Target, a bacterial blue (type 1) copper domain-containing protein: MKKIFIPLIASMFFFSTCAKEDENDPENASVSLSDNATTFSVTVSSGKYHLDGSSNPSLKLKRGYVYYFDATDSTTSSHPLLLSSSSSGGNTSGEYTNGVTNSQTENGTLTFQVPSDAPSTLYYVCGNHSGMGGEINISD

Starting nanobody, numbered sequentially along the chain: QVQLVESGGGLVQAGGSLRLSCAASGSISSFVLSGWYRQAPGKQRELVAAIDKKGIINYADSVKGRFTLSRDNAKNTVYLQMNSLKPEDTAVYYCNVVTKYNYWGQGTQVTVSS

Modelled complex:
């Protein structure tokens, strides 16, 4: 009878996956307000990166937050994951390393602590294959 | 939910050593990352060292060769051995574990006097 869950998801697009199982109570999800990070599960299929199951998705990241690209799945072998100022991939030209740990990872985790001076647009790309990757939109 | 209990901070003279410990609830070997960040006054929190699910360790360039991260899976504990400490290592050190969500310890102060 008493509903604890409030469907106020518009202000928290990054938590839309939580609505699949139950409507998330913002108070229960408020523990995530102390979390400045989110994790993407990275796999490779059909010449594309899949982040949390979406093919080559665009991402929205915030300055000052820490994000994790969990590319420990074996399908990431031969697909060195890096951040870049260029959308092309297929090489490491334009590689962006500020705030980045384990760039060009295969079977590992890339960590991105988004700098306060990060550009508004970056890309995640494969160092070996053009056309693998997506746009990263960075805002405050 | 992951609970983190940190210990081992303190005051030490330059050139000295400290060992930080962080015990986690849950299986630390299954976490995406486990390790340490630090934050000095007026600076952004920065990675110090982290170990992934495959046991691969990454260090910040500023600590390579001086700090050693290790993991005891039986105790669900990650350790940071800090040798040859410098005044610029002075910071609050935070244990960090990563699952789908990011978890932080309460922080422990490390102060290195000249």
């Amino acid at each position: 009878m008493k509903k604890i869950f409030i469907p106020l998801i518009a202000s928290m697009f990054f938590f839309s996956t939580c609505a699949k199982e139950d409507e998330n109570d913002p108070e229960n999800a408020s523990v995530s307000l102390s979390d400045n990070a989110t994790t993407f599960s990275v796999t490779v299929s059909s010449g594309k990166y899949h982040l949390d199951g979406s093919s080559n998705p665009s991402l929205k990241l915030k300055r000052g937050y820490v994000y994790y690209f969990d590319a420990t799945d074996s399908t990431t072998s031969s697909h060195p994951l890096l951040l870049s100022s260029s959308s092309s991939g297929g090489n490491t030209s334009g590689e962006y390393t500020n705030g980045v740990t384990n760039s060009q990872t295969e079977n590992g985790t890339l960590t991105f602590q988004v700098p306060s001076d990060a550009p508004s647009t970056l890309y995640y790309v494969c160092g070996n294959h053009s056309g693998m990757g997506g746009e990263i939109n960075i805002s405050d | 939910q992951v609970q983190l209990v940190e210990s081992g901070g303190g005051l030490v003279q330059a050139g000295g050593s400290l060992r930080l410990s962080c015990a986690a609830s849950g299986s630390i070997s299954s976490f995406v990352l486990s390790g340490w960040y630090r934050q000095a006054p007026g600076k952004q929190r920065e990675l110090v060292a982290a170990i992934d699910k495959k046991g691969i360790i990454n260090y910040a360039d500023s600590v390579k060769g001086r700090f050693t991260l290790s993991r005891d899976n039986a105790k669900n504990t990650v350790y940071l051995q800090m040798n040859s400490l410098k005044p610029e290592d002075t910071a609050v050190y935070y244990c960090n574990v990563v699952t789908k969500y990011n978890y932080w310890g309460q922080g422990t102060q490390v102060t290195v006097s000249s």

All structures and outcomes below were computed from models of the binding interface, and none was measured.

## Round 1

Taken on its own, I56N appeared to favor predicted binding. In the binder's CDR2, I56 had made no lasting contact, whereas N56 formed a hydrogen bond to the backbone of target N107. The pose shifted, bringing binder D52 against target T72 and breaking the backbone hydrogen bond from binder R45 to target Q113. A small polar residue probably suited this target loop better than a branched hydrocarbon, although the gain could not be assigned to the new bond alone. I56N was carried forward into the parent sequence for the next round.

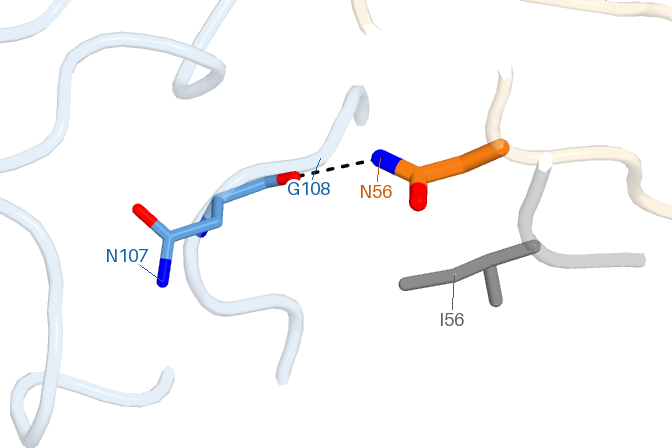
I56N is shown near target N107 and G108, with the old side chain in gray, the new one in orange and target residues in blue. Each close-up shows one of several predicted models, with close polar atoms joined by dashes; the description keeps to bonds found in a majority of the models.

## Round 2

For the K54N+N58L variant, the interface was predicted to bind better than that of the parent sequence. Both positions lay in CDR2. Like the lysine before it, N54 rested against target T72 and hydrogen-bonded to its backbone, but it also bonded to the backbone of N107. L58 kept the contact with target N102 and extended it to T101, and the pose moved. The short amide plausibly bridged neighboring loops while leucine covered more surface, but their contributions were not separated. Both substitutions were retained.

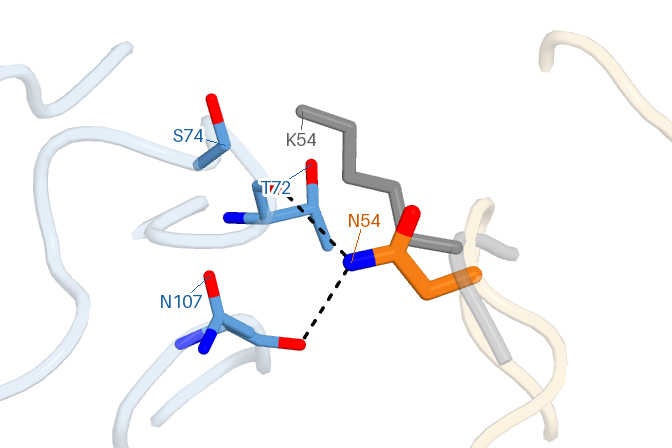
K54N is shown with target T72, S74 and N107.

## Round 3

With N96F+N102Q in CDR3, modelled binding was enhanced. Binder N96 had only grazed target Y68, whereas F96 packed against it. Binder Q102 preserved the packing and hydrogen bond to Y68 and also reached target A37 in an adjusted pose. An added aromatic ring and a longer amide probably enclosed the tyrosine more fully, though neither was tested alone. Both joined the parent sequence.

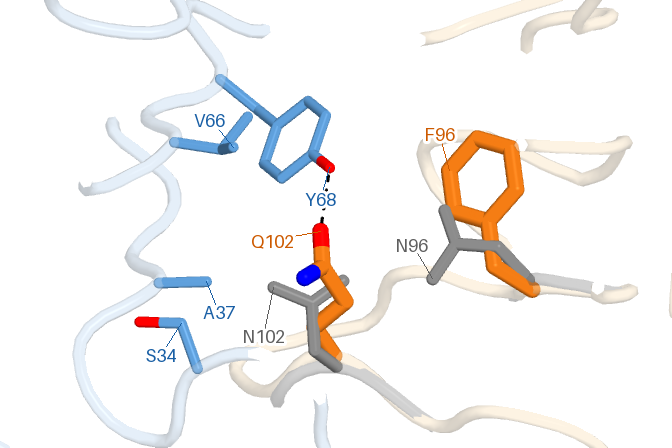
N96F+N102Q is shown with target S34, A37, V66 and Y68.

## Round 4

Carrying G55D, the modelled complex appeared about as stable as that of the parent sequence. Neither glycine nor aspartate at this CDR2 position engaged the target consistently, which probably explained the tolerance for a charge. A contact arose elsewhere, between binder Y103 and target V31, without evident benefit. G55D was not retained.

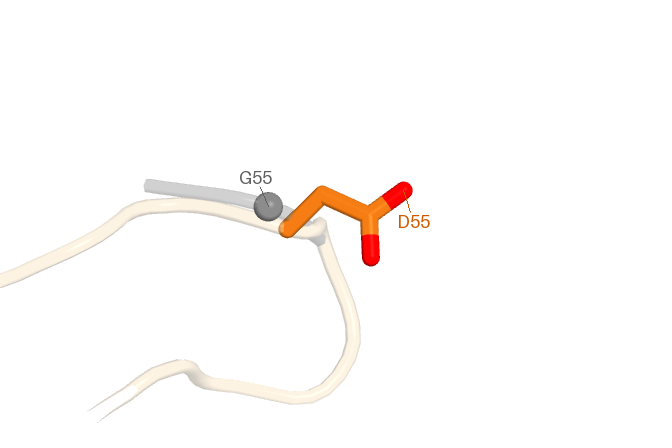
G55D is shown with no target residue close enough to be drawn.

## Round 5

With G55D+Y101R in place, the binder was expected to bind about as well as the parent sequence. D55 again stayed clear of the target. In CDR3, Y101 had lacked a regular partner, while R101 lay against target E21 and formed a salt bridge with it as the pose changed. An exposed ion pair may gain little over the hydration it displaces. Neither substitution was kept.

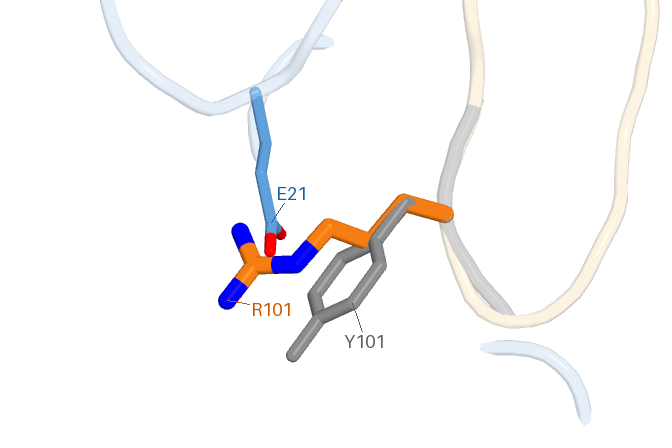
Y101R is shown with target E21.

## Round 6

Taken together, the reversions N54K+Q102N appeared to disfavor predicted binding. K54 kept its contacts with target T72 but lost the hydrogen bond to the N107 backbone. Binder N102 still lay against target Y68, but no longer hydrogen-bonded to it or reached A37. The shifted pose offered a bond from the backbone of binder N102 to target T38 and a contact between binder Y101 and target N36, which apparently did not compensate. Either reversion could have caused the decline, and both were discarded.

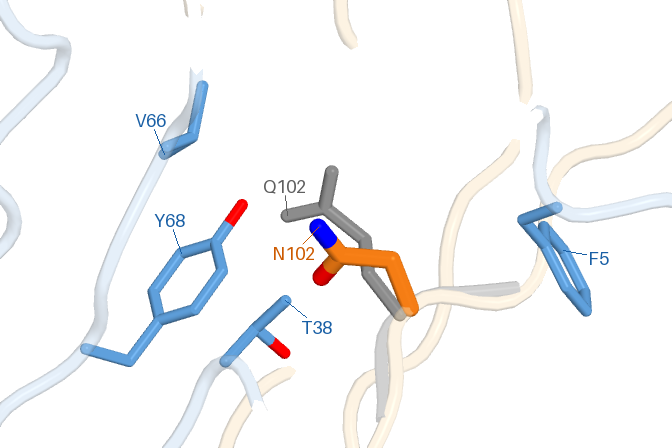
Q102N is shown with target F5, T38, V66 and Y68.

## Round 7

For the V98F variant, the interface was predicted to bind far worse. Valine at this CDR3 position had packed against target Y68, but with phenylalanine no reliable pose emerged, so new contacts could not be assessed. The ring was probably too large for the space beside the tyrosine. V98 was kept.

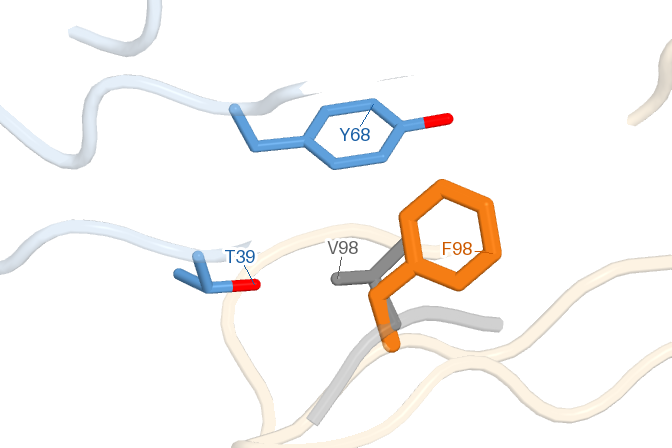
V98F is shown with target T39 and Y68.

## Round 8

With K53R+N56G in CDR2, modelled binding was essentially unaffected. R53 preserved the lysine's salt bridge to target D70 but gave up its packing against T72. G56 lost the hydrogen bond to the target N107 backbone, and the pose shifted. Either cation therefore seemed able to serve D70, and the N56 bond appeared dispensable in this combination. Part of the round 1 gain may have come simply from removing isoleucine. The parent sequence stayed unchanged.

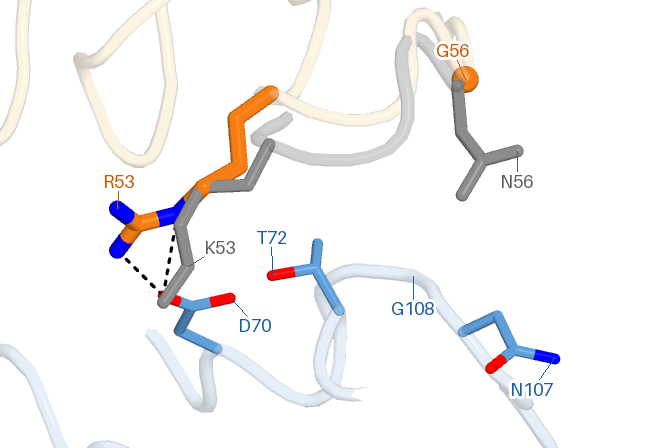
K53R+N56G is shown with target D70, T72, N107 and G108.

## Round 9

Carrying K100S, the modelled complex appeared as stable as that of the parent sequence. In CDR3, K100 had only brushed target A37, T38 and T39, and S100 brushed A37 in an altered pose. These glancing contacts suggested that neither the length nor the charge of lysine mattered much there. K100S was not adopted.

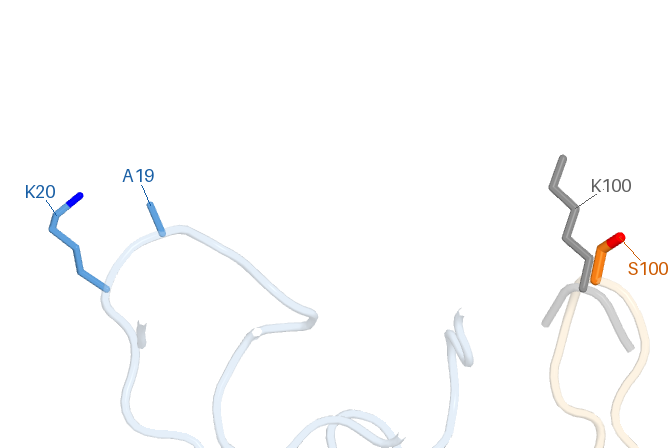
K100S is shown with target A19 and K20.

## Round 10

With N54K+N56I in place, the binder was expected to bind worse than the parent sequence. K54 still engaged target T72, but neither it nor I56 hydrogen-bonded to the target N107 backbone as the asparagines had. Since round 8 had tolerated the loss of N56, the result suggested that CDR2 needed some polar link to this loop, that isoleucine was unfavorable, or both. The asparagines were kept.

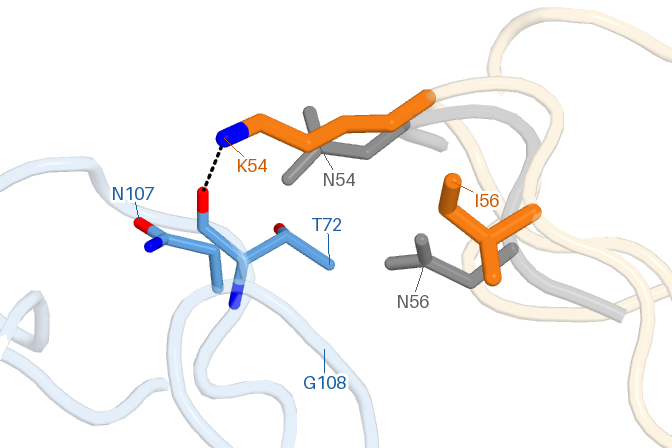
N54K+N56I is shown with target T72, N107 and G108.

## Round 11

Taken together, N54D+Y103F appeared to disfavor predicted binding. D54 lost the hydrogen bonds to the backbones of target T72 and N107 and was left skimming T72. In CDR3, F103 packed against target L33, where Y103 had had no consistent contact. Aspartate resembles asparagine in shape but cannot donate a side-chain hydrogen bond to a backbone carbonyl, making N54D the likelier cause, although this pair did not isolate it. Neither substitution was retained.

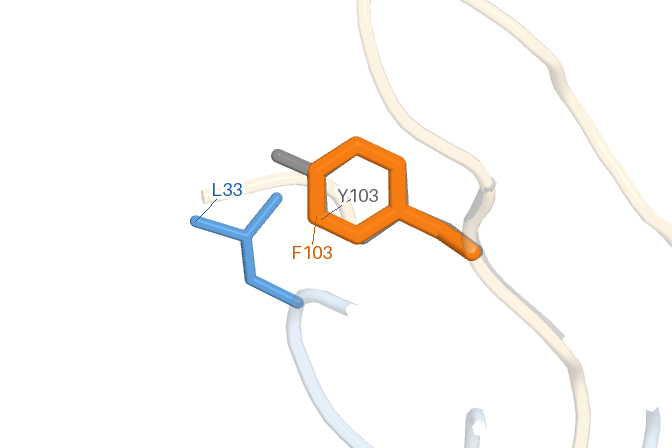
Y103F is shown with target L33.

## Round 12

For the Y103L variant, the interface was predicted to bind no differently. Neither residue held a contact with the target, suggesting that position 103 did not need an aromatic ring. The pose moved and binder D52 gained a hydrogen bond to target T109, with no clear advantage. The parent sequence was kept.

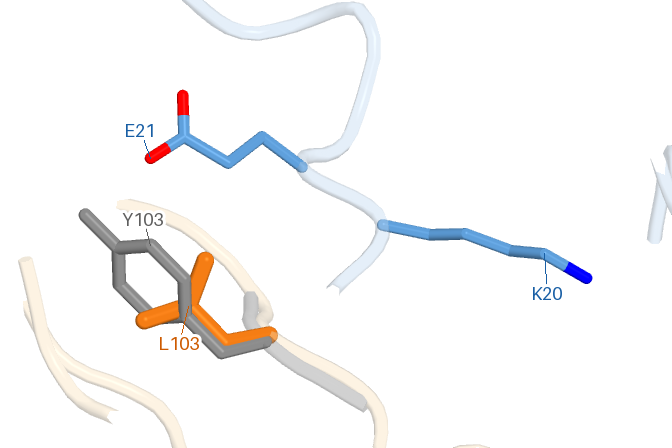
Y103L is shown with target K20 and E21.

## Round 13

With N54K+L58N, modelled binding was diminished. In the shifted pose, K54 lay against target T72 but made none of the backbone hydrogen bonds that N54 had formed. N58 touched target N102 but lost T101. Reversing the round 2 pair thus supported its value in the newer background, again without separating the substitutions. N54 and L58 remained.

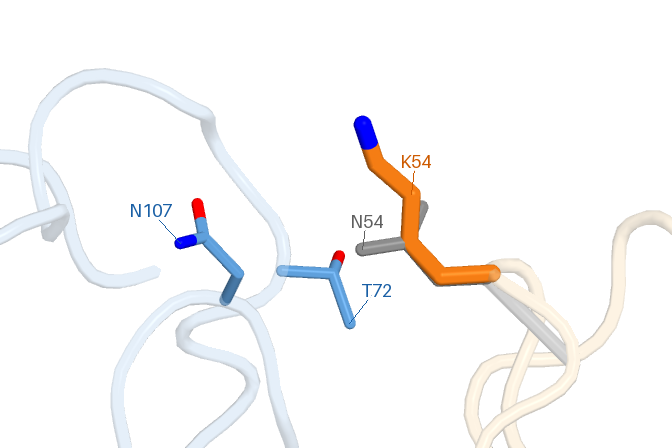
N54K is shown with target T72 and N107.

## Round 14

Carrying Y103F alone, the modelled complex appeared as stable as that of the parent sequence. Neither ring made a persistent target contact, and the packing on target L33 seen in round 11 did not recur. This neutral result pointed to N54D as the source of that earlier decline. Y103F was not adopted.

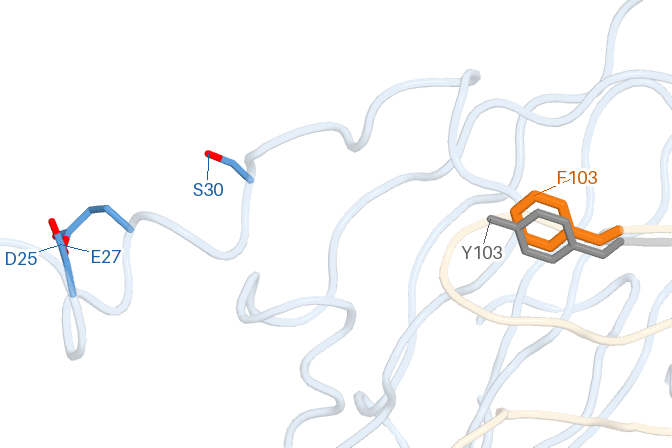
Y103F is shown with target D25, E27 and S30.

## Round 15

With L33R in place, the binder was expected to bind far worse. This CDR1 leucine had packed against target Y68 and T109. Arginine kept those contacts and added a hydrogen bond to T111, but the pose shifted and binder L58 lost its contact with target N102. The contacts alone did not explain so large a decline. A plausible cause was the cost of placing a long, charged side chain against target strands at a site suited to nonpolar packing. L33 was kept.

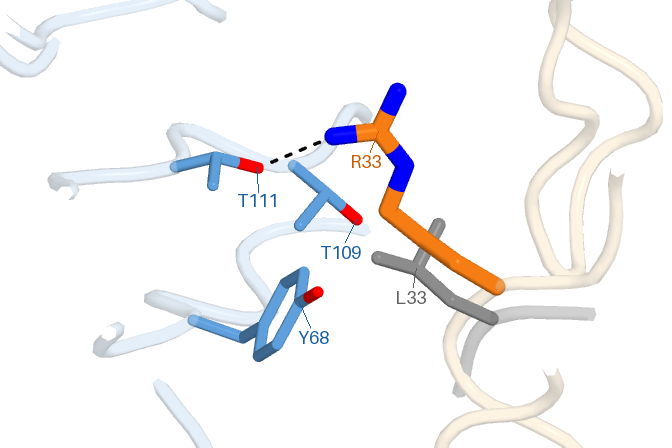
L33R is shown with target Y68, T109 and T111.

## Round 16

Taken together, V98W+Y103S appeared to disfavor predicted binding strongly. The packing of V98 on target Y68 could not be compared with that of tryptophan, because the variant had no dependable pose. Position 103 had been peripheral and had tolerated leucine and phenylalanine, whereas V98F alone had been highly disruptive. Bulk at position 98 was therefore the likelier cause, though Y103S was not tested separately. Both were discarded.

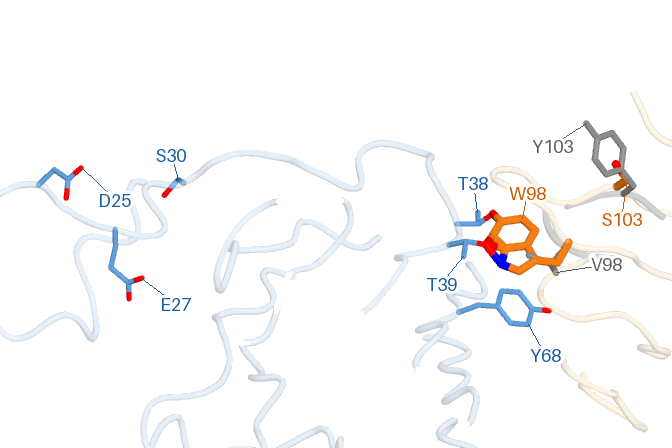
V98W+Y103S is shown with target D25, E27, S30, T38, T39 and Y68.

## Round 17

For the D52N+K53S variant, the interface was predicted to bind far worse. In the parent sequence, both CDR2 residues packed against target T72, D52 hydrogen-bonded to the T109 backbone, and K53 formed the salt bridge with D70. The variant could not be placed on the target with confidence. Serine could not supply that salt bridge, which arginine had preserved in round 8, so loss of the positive charge was a plausible cause. A contribution from D52N could not be excluded, and neither substitution was kept.

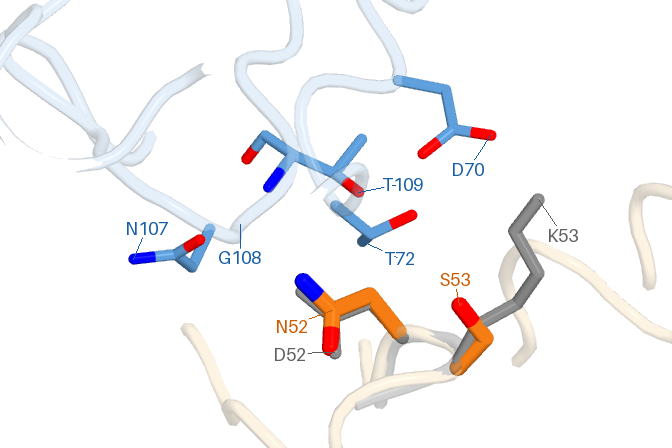
D52N+K53S is shown with target D70, T72, N107, G108 and T109.

## Round 18

With T99E+Y103F in CDR3, modelled binding was essentially unaffected. Residue 99 hydrogen-bonded to target T39 through its own backbone both before and after, which probably explained why the side chain could change. F103, like Y103, had no stable partner. The pose shifted and binder W104 came to rest against target S34 without evident gain. The parent sequence was retained.

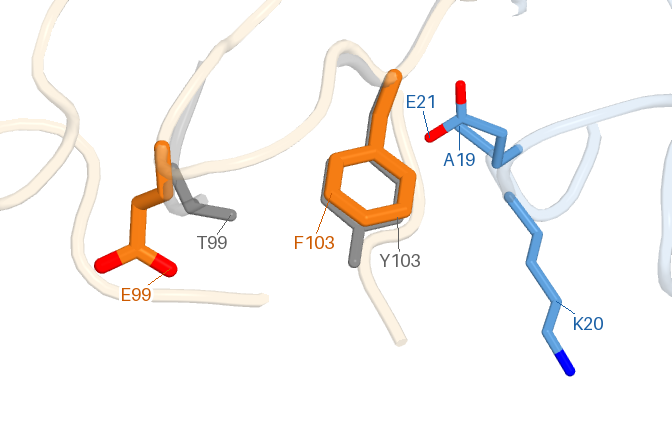
T99E+Y103F is shown with target A19, K20 and E21.

## Final design and target preferences

The best design was the one from round 3, carrying K54N+I56N+N58L+N96F+N102Q. It was predicted to bind far better than the starting nanobody, and its interface was modelled with confidence.

Final sequence: QVQLVESGGGLVQAGGSLRLSCAASGSISSFVLSGWYRQAPGKQRELVAAIDKNGNILYADSVKGRFTLSRDNAKNTVYLQMNSLKPEDTAVYYCFVVTKYQYWGQGTQVTVSS

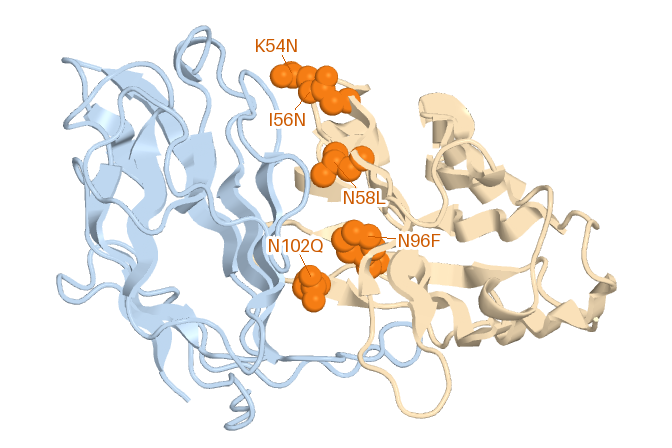
The whole final complex is shown with the target in pale blue, the binder in pale orange and the side chains that differ from the start as orange spheres.

On the target's strands, the predictions favored close, largely nonpolar packing around Y68. Binder L33, F96 and V98 supplied it, while Q102 and framework Y37 hydrogen-bonded to the tyrosine. Position 33 suited leucine over arginine, and position 98 suited compact valine over large aromatic rings. Nearby, binder V32 covered target T39 and D70, and the backbones of binder T99 and R45 bonded to target T39 and Q113, respectively.

Toward the target's loops, the predictions favored keeping D52, a positive charge at binder position 53 opposite target D70, and a neutral amide at 54 to link the T72 and N107 backbones. Position 56 suited asparagine and tolerated glycine alongside K53R. Binder L58 covered target T101 and N102, with framework L47 also on T101. Several of these preferences rested on paired substitutions.

The predictions argued against lysine or aspartate at binder position 54, isoleucine at 56, arginine at 33, aromatic bulk at 98, and removing the charges at 52 and 53 together. Side chains at 55, 99, 100, 101 and 103 appeared more permissive, but offered no predicted gain, even when one added a salt bridge.